# Side-chain changes in a minibinder against a Bacillota ribosome-associated protein

The target is a ribosome-associated protein from Bacillota, or possibly one domain of it.

Target sequence: MKVSETQVSITTEYIKLEALLKHAGISETGGQAKTMIQGGEVQVNGEVCLQRGKKIRPGDSIMVAGRKYVVR

Starting binder sequence: DDDPVRLVEEIDLRGIAKEMLGDRFLLFVKLYRDDEERKYILLFVIKDRDGNVVRVRKKPVSLGASRDEIVRIAEERARRVVRGFLRALEEARR

This is the structural model for those sequences.
Amino acid sequence: MKVSETQVSITTEYIKLEALLKHAGISETGGQAKTMIQGGEVQVNGEVCLQRGKKIRPGDSIMVAGRKYVVR
Amino acid sequence: DDDPVRLVEEIDLRGIAKEMLGDRFLLFVKLYRDDEERKYILLFVIKDRDGNVVRVRKKPVSLGASRDEIVRIAEERARRVVRGFLRALEEARR
Repeated sequence: MKVSETQVSITTEYIKLEALLKHAGISETGGQAKTMIQGGEVQVNGEVCLQRGKKIRPGDSIMVAGRKYVVR
Repeated sequence: DDDPVRLVEEIDLRGIAKEMLGDRFLLFVKLYRDDEERKYILLFVIKDRDGNVVRVRKKPVSLGASRDEIVRIAEERARRVVRGFLRALEEARR
């Protein structure tokens, strides 16, 4: 089954994972993003990430709810 | 990095993985410390051979637990996590 893929653009060197979820519209609030991340619902480059402050850079990808987001 | 959740170590349970999952899946176990909630977190992840995550489970553990106790809890819980995964996989294939 094909996994949907969405591109997310950032203009900074990096973005914290919590902020990325809000920036991409995956979560509406920081509290929601924190809950998703600390709940083990978010992967960074194929690895489950519990750290909401994880630095995400262009070329990284995240997976949430079966959807892949590629950062550029 | 000021994240209150910090990776402490990866716990090597490849013996359990080989015994119960064979070559079809991989098991990864990581120990985190959550300074905000003041507890350890054991994270259990099963991946298929393509690298896809197919199961995620967490087990909180008291900060009072020794490393030996944490390892024993991780071993016991890993077996339960794997067993539950294999049962779910079998039911989905019916």

All structures and all shifts in binding described here come from computation, not from experiment.

## The sheet face and the N-terminal segment

Following V45L, the binder is predicted to bind the target far more weakly than the starting design, which remains the current lead. Binder V45, on strand 3, rests against target V48. With leucine there, the binder can no longer be placed reliably on the target. Both side chains are hydrophobic, so the likely difficulty is shape: leucine reaches farther and lacks the β-branching that suits valine to a strand.

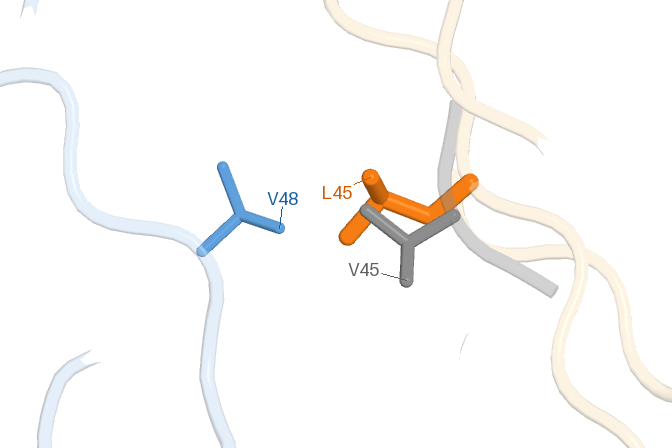
The V45L change beside target V48, with the old side chain in gray, the new one in orange and the target in blue. Each close-up shows one of several predicted models, with close polar atoms joined by dashes; only those that persist from model to model count as bonds in the text.

D3P+R6H+V56L greatly weakens predicted binding and is discarded. In the current lead, binder D3 lies against target Q51 and hydrogen bonds to the backbone of target R52 and G53. Binder R6 grazes target Q51, and binder V56, on strand 4, meets target V48. The variant has no well-defined binding mode. Proline could distort the N-terminal loop and leucine could crowd target V48, but their effects cannot be separated from each other or from that of R6H.

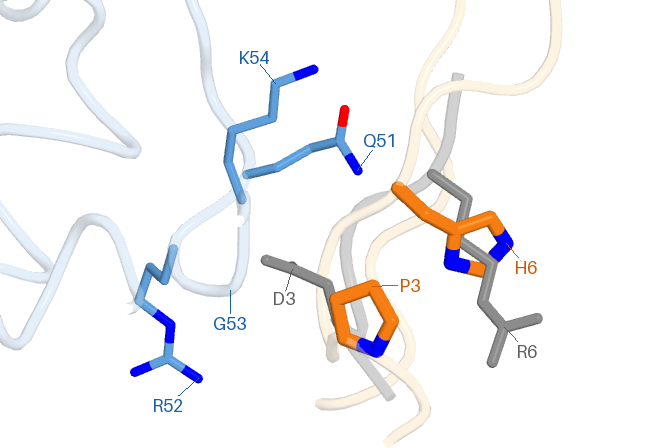
The D3P and R6H changes near target Q51, R52, G53 and K54.

V56D brings a large predicted impairment and is not kept. The nonpolar contact between binder V56 and target V48 gives way to a complex whose arrangement is uncertain. Aspartate is costly to remove from water, and a valine offers it neither a countercharge nor a side-chain hydrogen bond, which plausibly explains the loss.

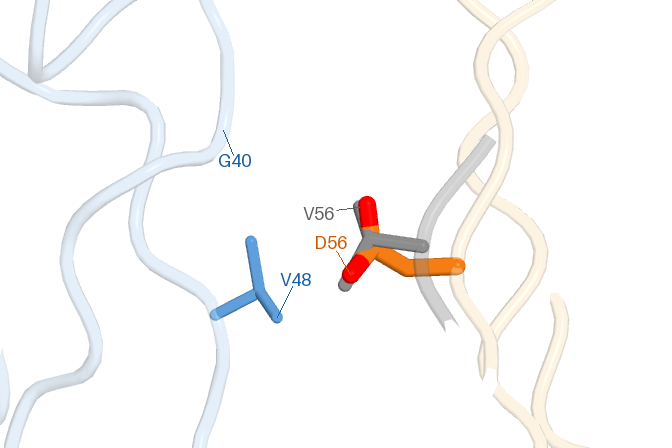
The V56D change near target G40 and V48.

## Strand 4 and the rim of the interface

For the V53A+K58V+R72E variant, predicted binding improves, and this design becomes the current lead. Binder V53, in a loop, contacts target Q43 and V48, whereas alanine only brushes Q43. On strand 4, valine at binder position 58 gives up the lysine's hydrogen bond to the backbone of target Q38 but stays against target G39. Binder position 72, on helix 2, makes no lasting contact in either form.

Elsewhere in this design, binder E37 gains a salt bridge with target K34, and binder V56 reaches target G40. A shorter side chain may let the sheet settle closer to the target's glycines, although this comparison alone cannot credit any one change.

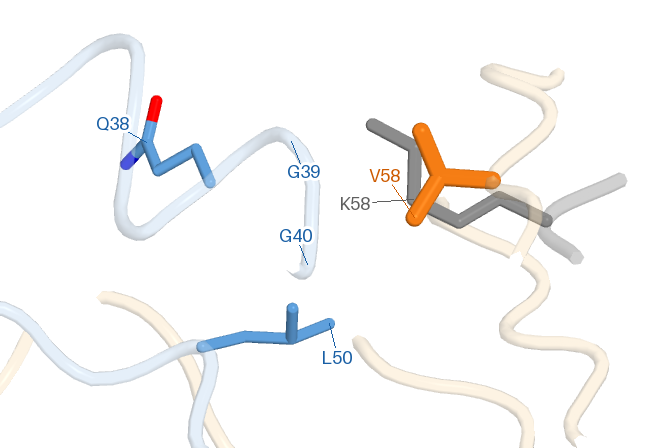
The K58V change near target Q38, G39, G40 and L50.

The binder bearing V5L is predicted to underperform the current lead, so valine stays. On strand 1, either residue touches target L50 and forms a backbone hydrogen bond to target Q51. These unchanged contacts do not explain the decline.

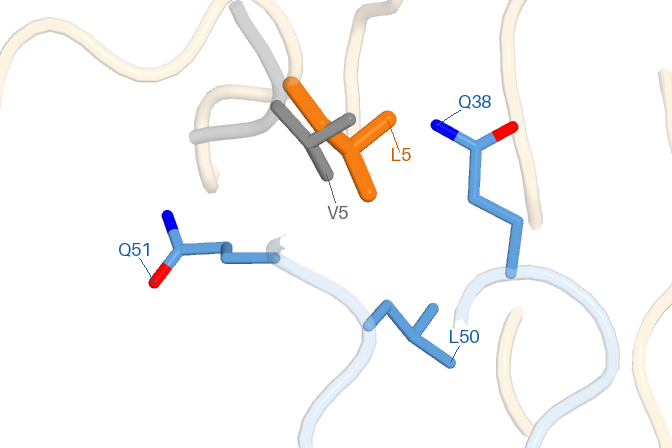
The V5L change near target Q38, L50 and Q51.

Following A17E+V58R+E76R, the binder is expected to bind much more weakly, and the changes are dropped. Binder positions 17 and 76, on helices 1 and 2, have no persistent target contact before or after. Arginine at binder position 58 keeps the contact with target G39 and adds a hydrogen bond to the backbone of target Q38. An added hydrogen bond therefore does not guarantee a better design. The long cationic side chain may fit poorly, or the helix changes may disturb the binder's own fold.

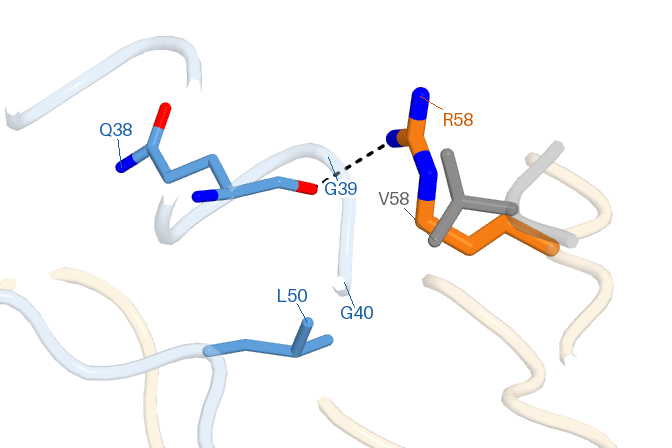
The V58R change near target Q38, G39, G40 and L50.

D3V sharply weakens computed binding and is rejected. Binder D3 sits against target Q51 and hydrogen bonds to the backbone of target R52 and G53, while valine retains only a marginal contact with Q51. A short, branched, nonpolar side chain may be ill suited to lying along this polar target loop.

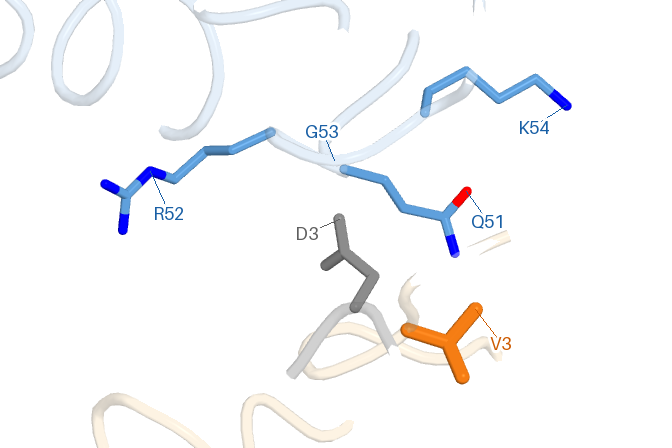
The D3V change near target Q51, R52, G53 and K54.

Y40L is predicted to make little difference and is not carried forward. Although binder position 40 belongs to strand 3, neither tyrosine nor leucine engages the target consistently. Side chains alternate between the faces of a sheet, so a strand can serve the interface through only some of its residues.

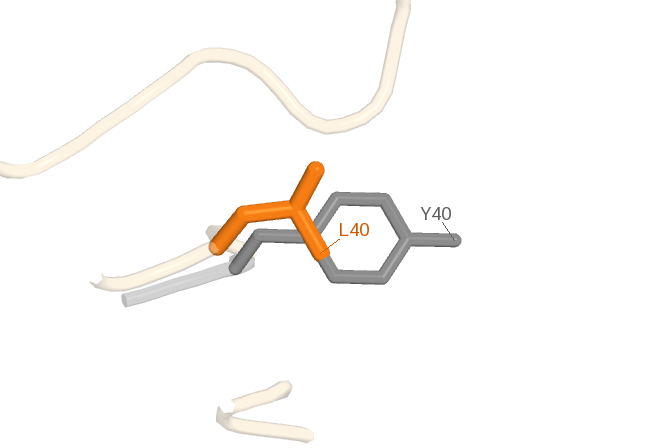
The Y40L change, with no target residue near enough to be drawn.

For the V58K variant, modelled binding deteriorates severely, and valine is retained. Binder V58 rests on target G39, and restoring the original lysine leaves no dependable bound arrangement. This single reversal shows that valine matters in the current lead, though it does not establish what V53A or R72E contributes. Glycine exposes the target's backbone to close approach, which probably favors a compact partner over a long, charged one.

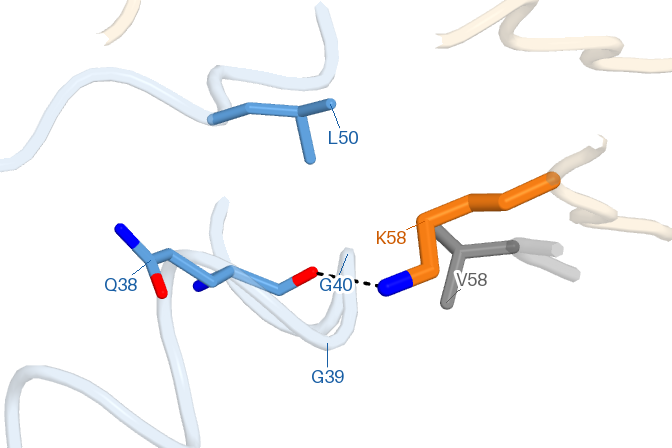
The V58K change near target Q38, G39, G40 and L50.

The binder bearing E37K falls short of the current lead in predicted binding and is set aside. Binder E37, in a loop, lies along target K34 and forms a salt bridge with it. Lysine finds a hydrogen bond to target Q38 but brings a positive charge close to that of K34. Exchanging attraction for repulsion apparently costs more than the new bond returns.

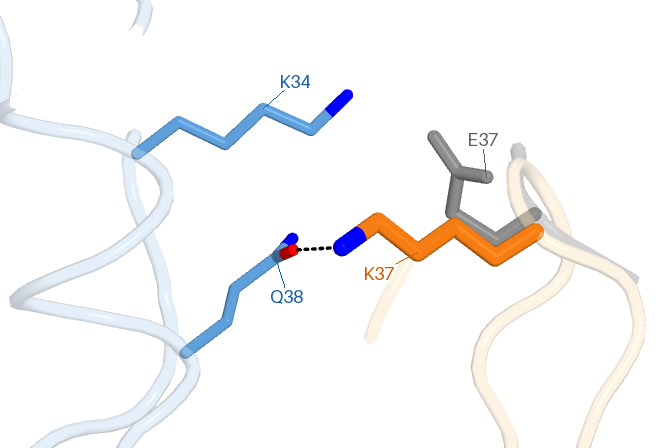
The E37K change near target K34 and Q38.

Following V58W, the binder is predicted to hold the target far more weakly, so the current lead stands. Where binder V58 fits against target G39, tryptophan yields no trustworthy placement. Taken with the lysine result, this suggests that the site has little room and that hydrophobicity alone is insufficient.

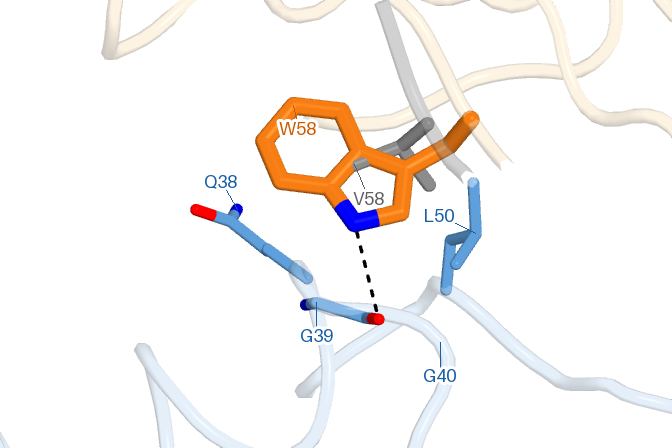
The V58W change near target Q38, G39, G40 and L50.

## The strands facing target V48 and L50

L43K strongly weakens predicted binding and is discarded. Binder L43, on strand 3, spans target V48 and L50, and the lysine variant has no settled position on the target. The likely penalty is a charged amine placed within a nonpolar contact, where it would lose water without gaining a partner.

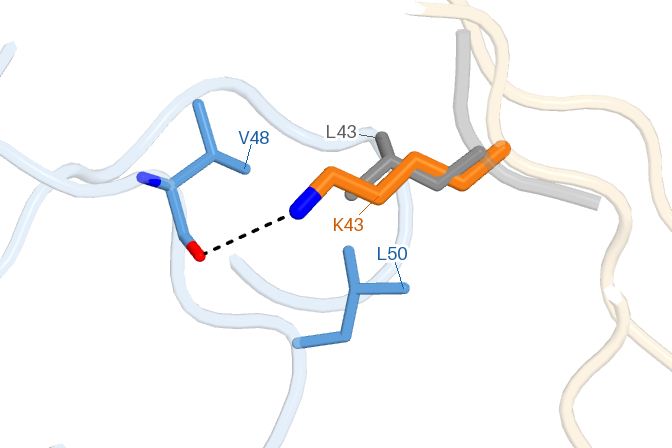
The L43K change near target V48 and L50.

V5Y+E36Q+L43Y gives a large computed impairment, and none of the changes is kept. In the current lead, binder V5 contacts target L50 and hydrogen bonds through its backbone to target Q51. Binder E36 forms a salt bridge with target R52, and binder L43 covers target V48 and L50. The variant's contacts cannot be assigned with confidence. The tyrosines may overfill the space around target L50, and glutamine cannot supply the charge that pairs with R52, but the share due to each is unknown.

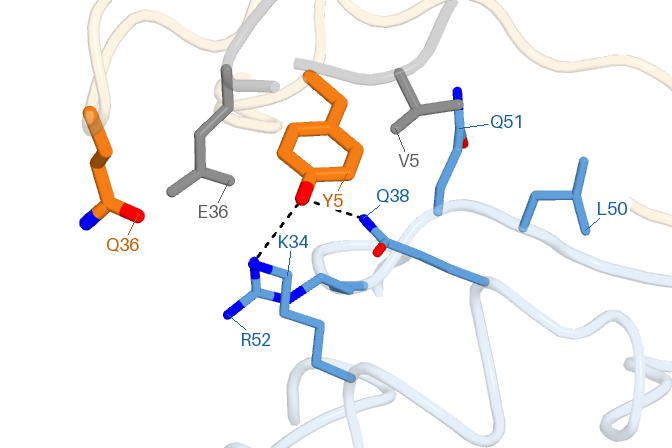
The V5Y and E36Q changes near target K34, Q38, L50, Q51 and R52.

For the Y32G variant, binding is expected to deteriorate greatly, so tyrosine remains. Binder Y32, on strand 2, leans on target L50, while glycine makes no stable target contact. Removing the ring presumably leaves part of that leucine uncovered. Glycine is also a poor strand former and may loosen the sheet that supports neighboring contacts.

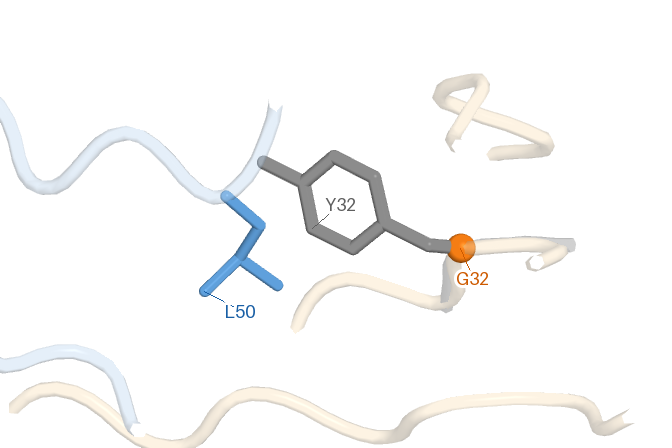
The Y32G change beside target L50.

The binder bearing I41Y is predicted to outperform the current lead and replaces it. Binder I41, on strand 3, only skims target L50. Tyrosine makes fuller contact with L50, lies against target Q38 and hydrogen bonds to it. The N-terminal segment also gains contacts: binder D3 now rests against target G53 and bonds to the backbone of target K54, and binder V5 presses against target Q51. Tyrosine seems suited to this boundary between nonpolar and polar surface, where its ring can fill unused space and its hydroxyl can find a partner.

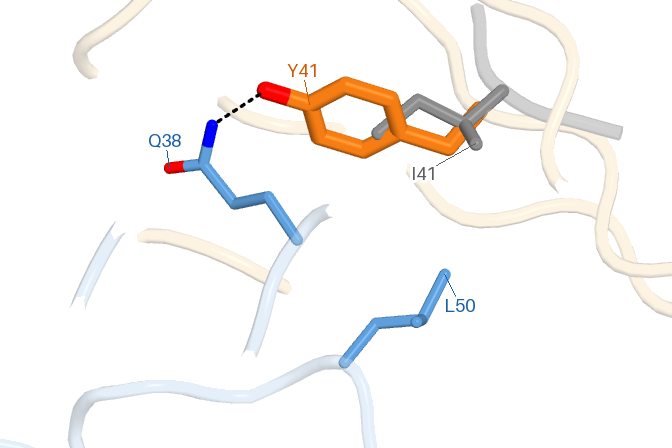
The I41Y change near target Q38 and L50.

## The supporting helix, the sheet and the flanking loop

Following I70V, the binder is predicted to bind about as strongly as before, and the change is not adopted. Binder position 70 lies on helix 2 and has no sustained target contact with either side chain. The fold appears to tolerate this small loss of bulk.

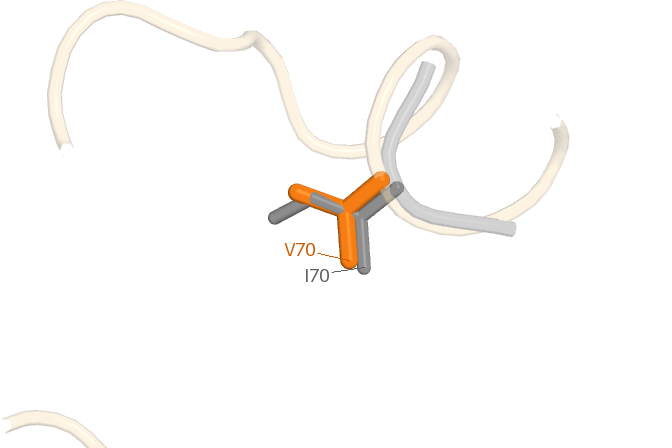
The I70V change, with no target residue within drawing distance.

V5E+K47L+V58T substantially weakens modelled binding and is rejected. In the current lead, binder V5 touches target Q51 and makes a backbone hydrogen bond to it. Binder K47, on strand 3, forms a salt bridge with target E47, and binder V58 contacts target G39 and L50. No reliable complex emerges for the variant. Leucine cannot preserve the charge pair, and both valines become more polar, so any of the changes could contribute.

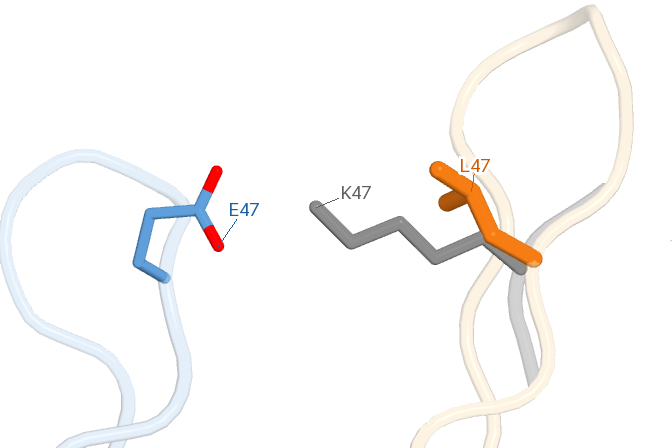
The K47L change near target E47, with the variant overlaid on the earlier design's pose.

L43I+K47E+V58M amounts to a severe predicted impairment, leaving the current lead in place. The changes affect binder L43 against target V48 and L50, binder K47 paired with target E47, and binder V58 against target G39 and L50. The variant's bound geometry is unresolved. If the earlier arrangement held, the new glutamate would face the like charge of target E47, while isoleucine and methionine would reshape the nonpolar surface. Repulsion is a reasonable suspect, but this design does not isolate it.

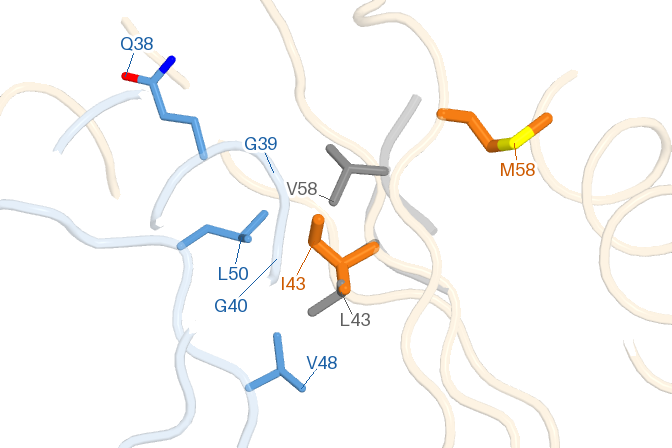
The V58M and L43I changes near target Q38, G39, G40, V48 and L50, with the variant overlaid on the earlier design's pose.

For the D3Q variant, predicted binding improves, and the design becomes the current lead. Binder Q3 keeps the aspartate's contacts with target Q51 and G53 but lacks its hydrogen bonds to the backbone of target G53 and K54. The contacts thus do not account for the gain, and those bonds appear dispensable. One inference consistent with D3V is that this loop prefers a polar side chain able to lie along it, with no need for a negative charge.

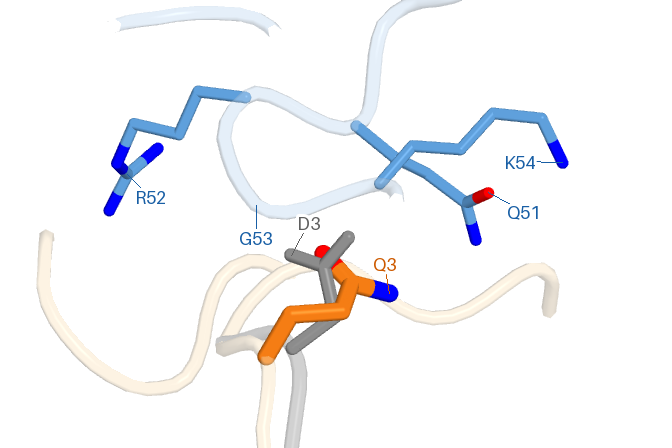
The D3Q change near target Q51, R52, G53 and K54.

## The complete interface

The best design overall carries D3Q+I41Y+V53A+K58V+R72E. It is predicted to bind far better than the starting design, and its interface is modelled with confidence.

Final binder sequence: DDQPVRLVEEIDLRGIAKEMLGDRFLLFVKLYRDDEERKYYLLFVIKDRDGNAVRVRVKPVSLGASRDEIVEIAEERARRVVRGFLRALEEARR

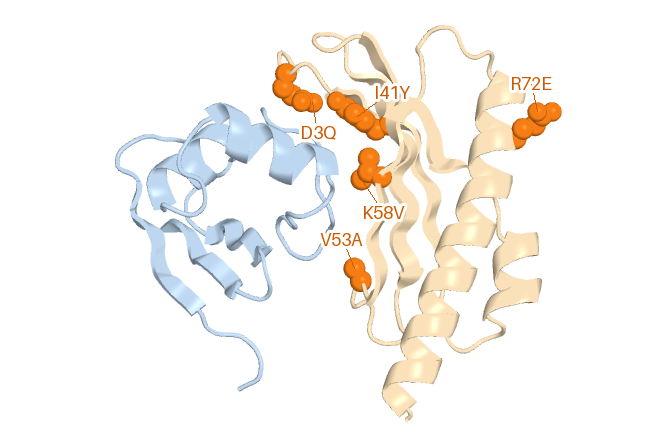
The final complex, with the target in pale blue, the binder in pale orange and side chains that differ from the starting design as orange spheres.

The predictions favor a sheet that covers target V48 and L50 with closely fitted hydrophobic side chains, here binder Y32, L43, V45 and V56. They disfavor charge in this patch, as in L43K and V56D, and removal of the ring at position 32. Added bulk helps at binder position 41, where tyrosine reaches both target L50 and Q38, but even the step from valine to leucine is unfavorable at positions 5 and 45. Opposite target G39, binder position 58 does best with a compact valine, and lysine and tryptophan are to be avoided.

Around this center, the favored design matches the target's charges: binder D34 and E36 pair with target R52, binder E37 with target K34, and binder K47 with target E47. Of these, only E37 is changed in isolation, and reversing its charge weakens predicted binding. Along the target loop from Q51 to G53, the predictions favor keeping binder V5 with its backbone hydrogen bond and placing a polar residue at binder position 3, with glutamine ahead of aspartate and valine well behind.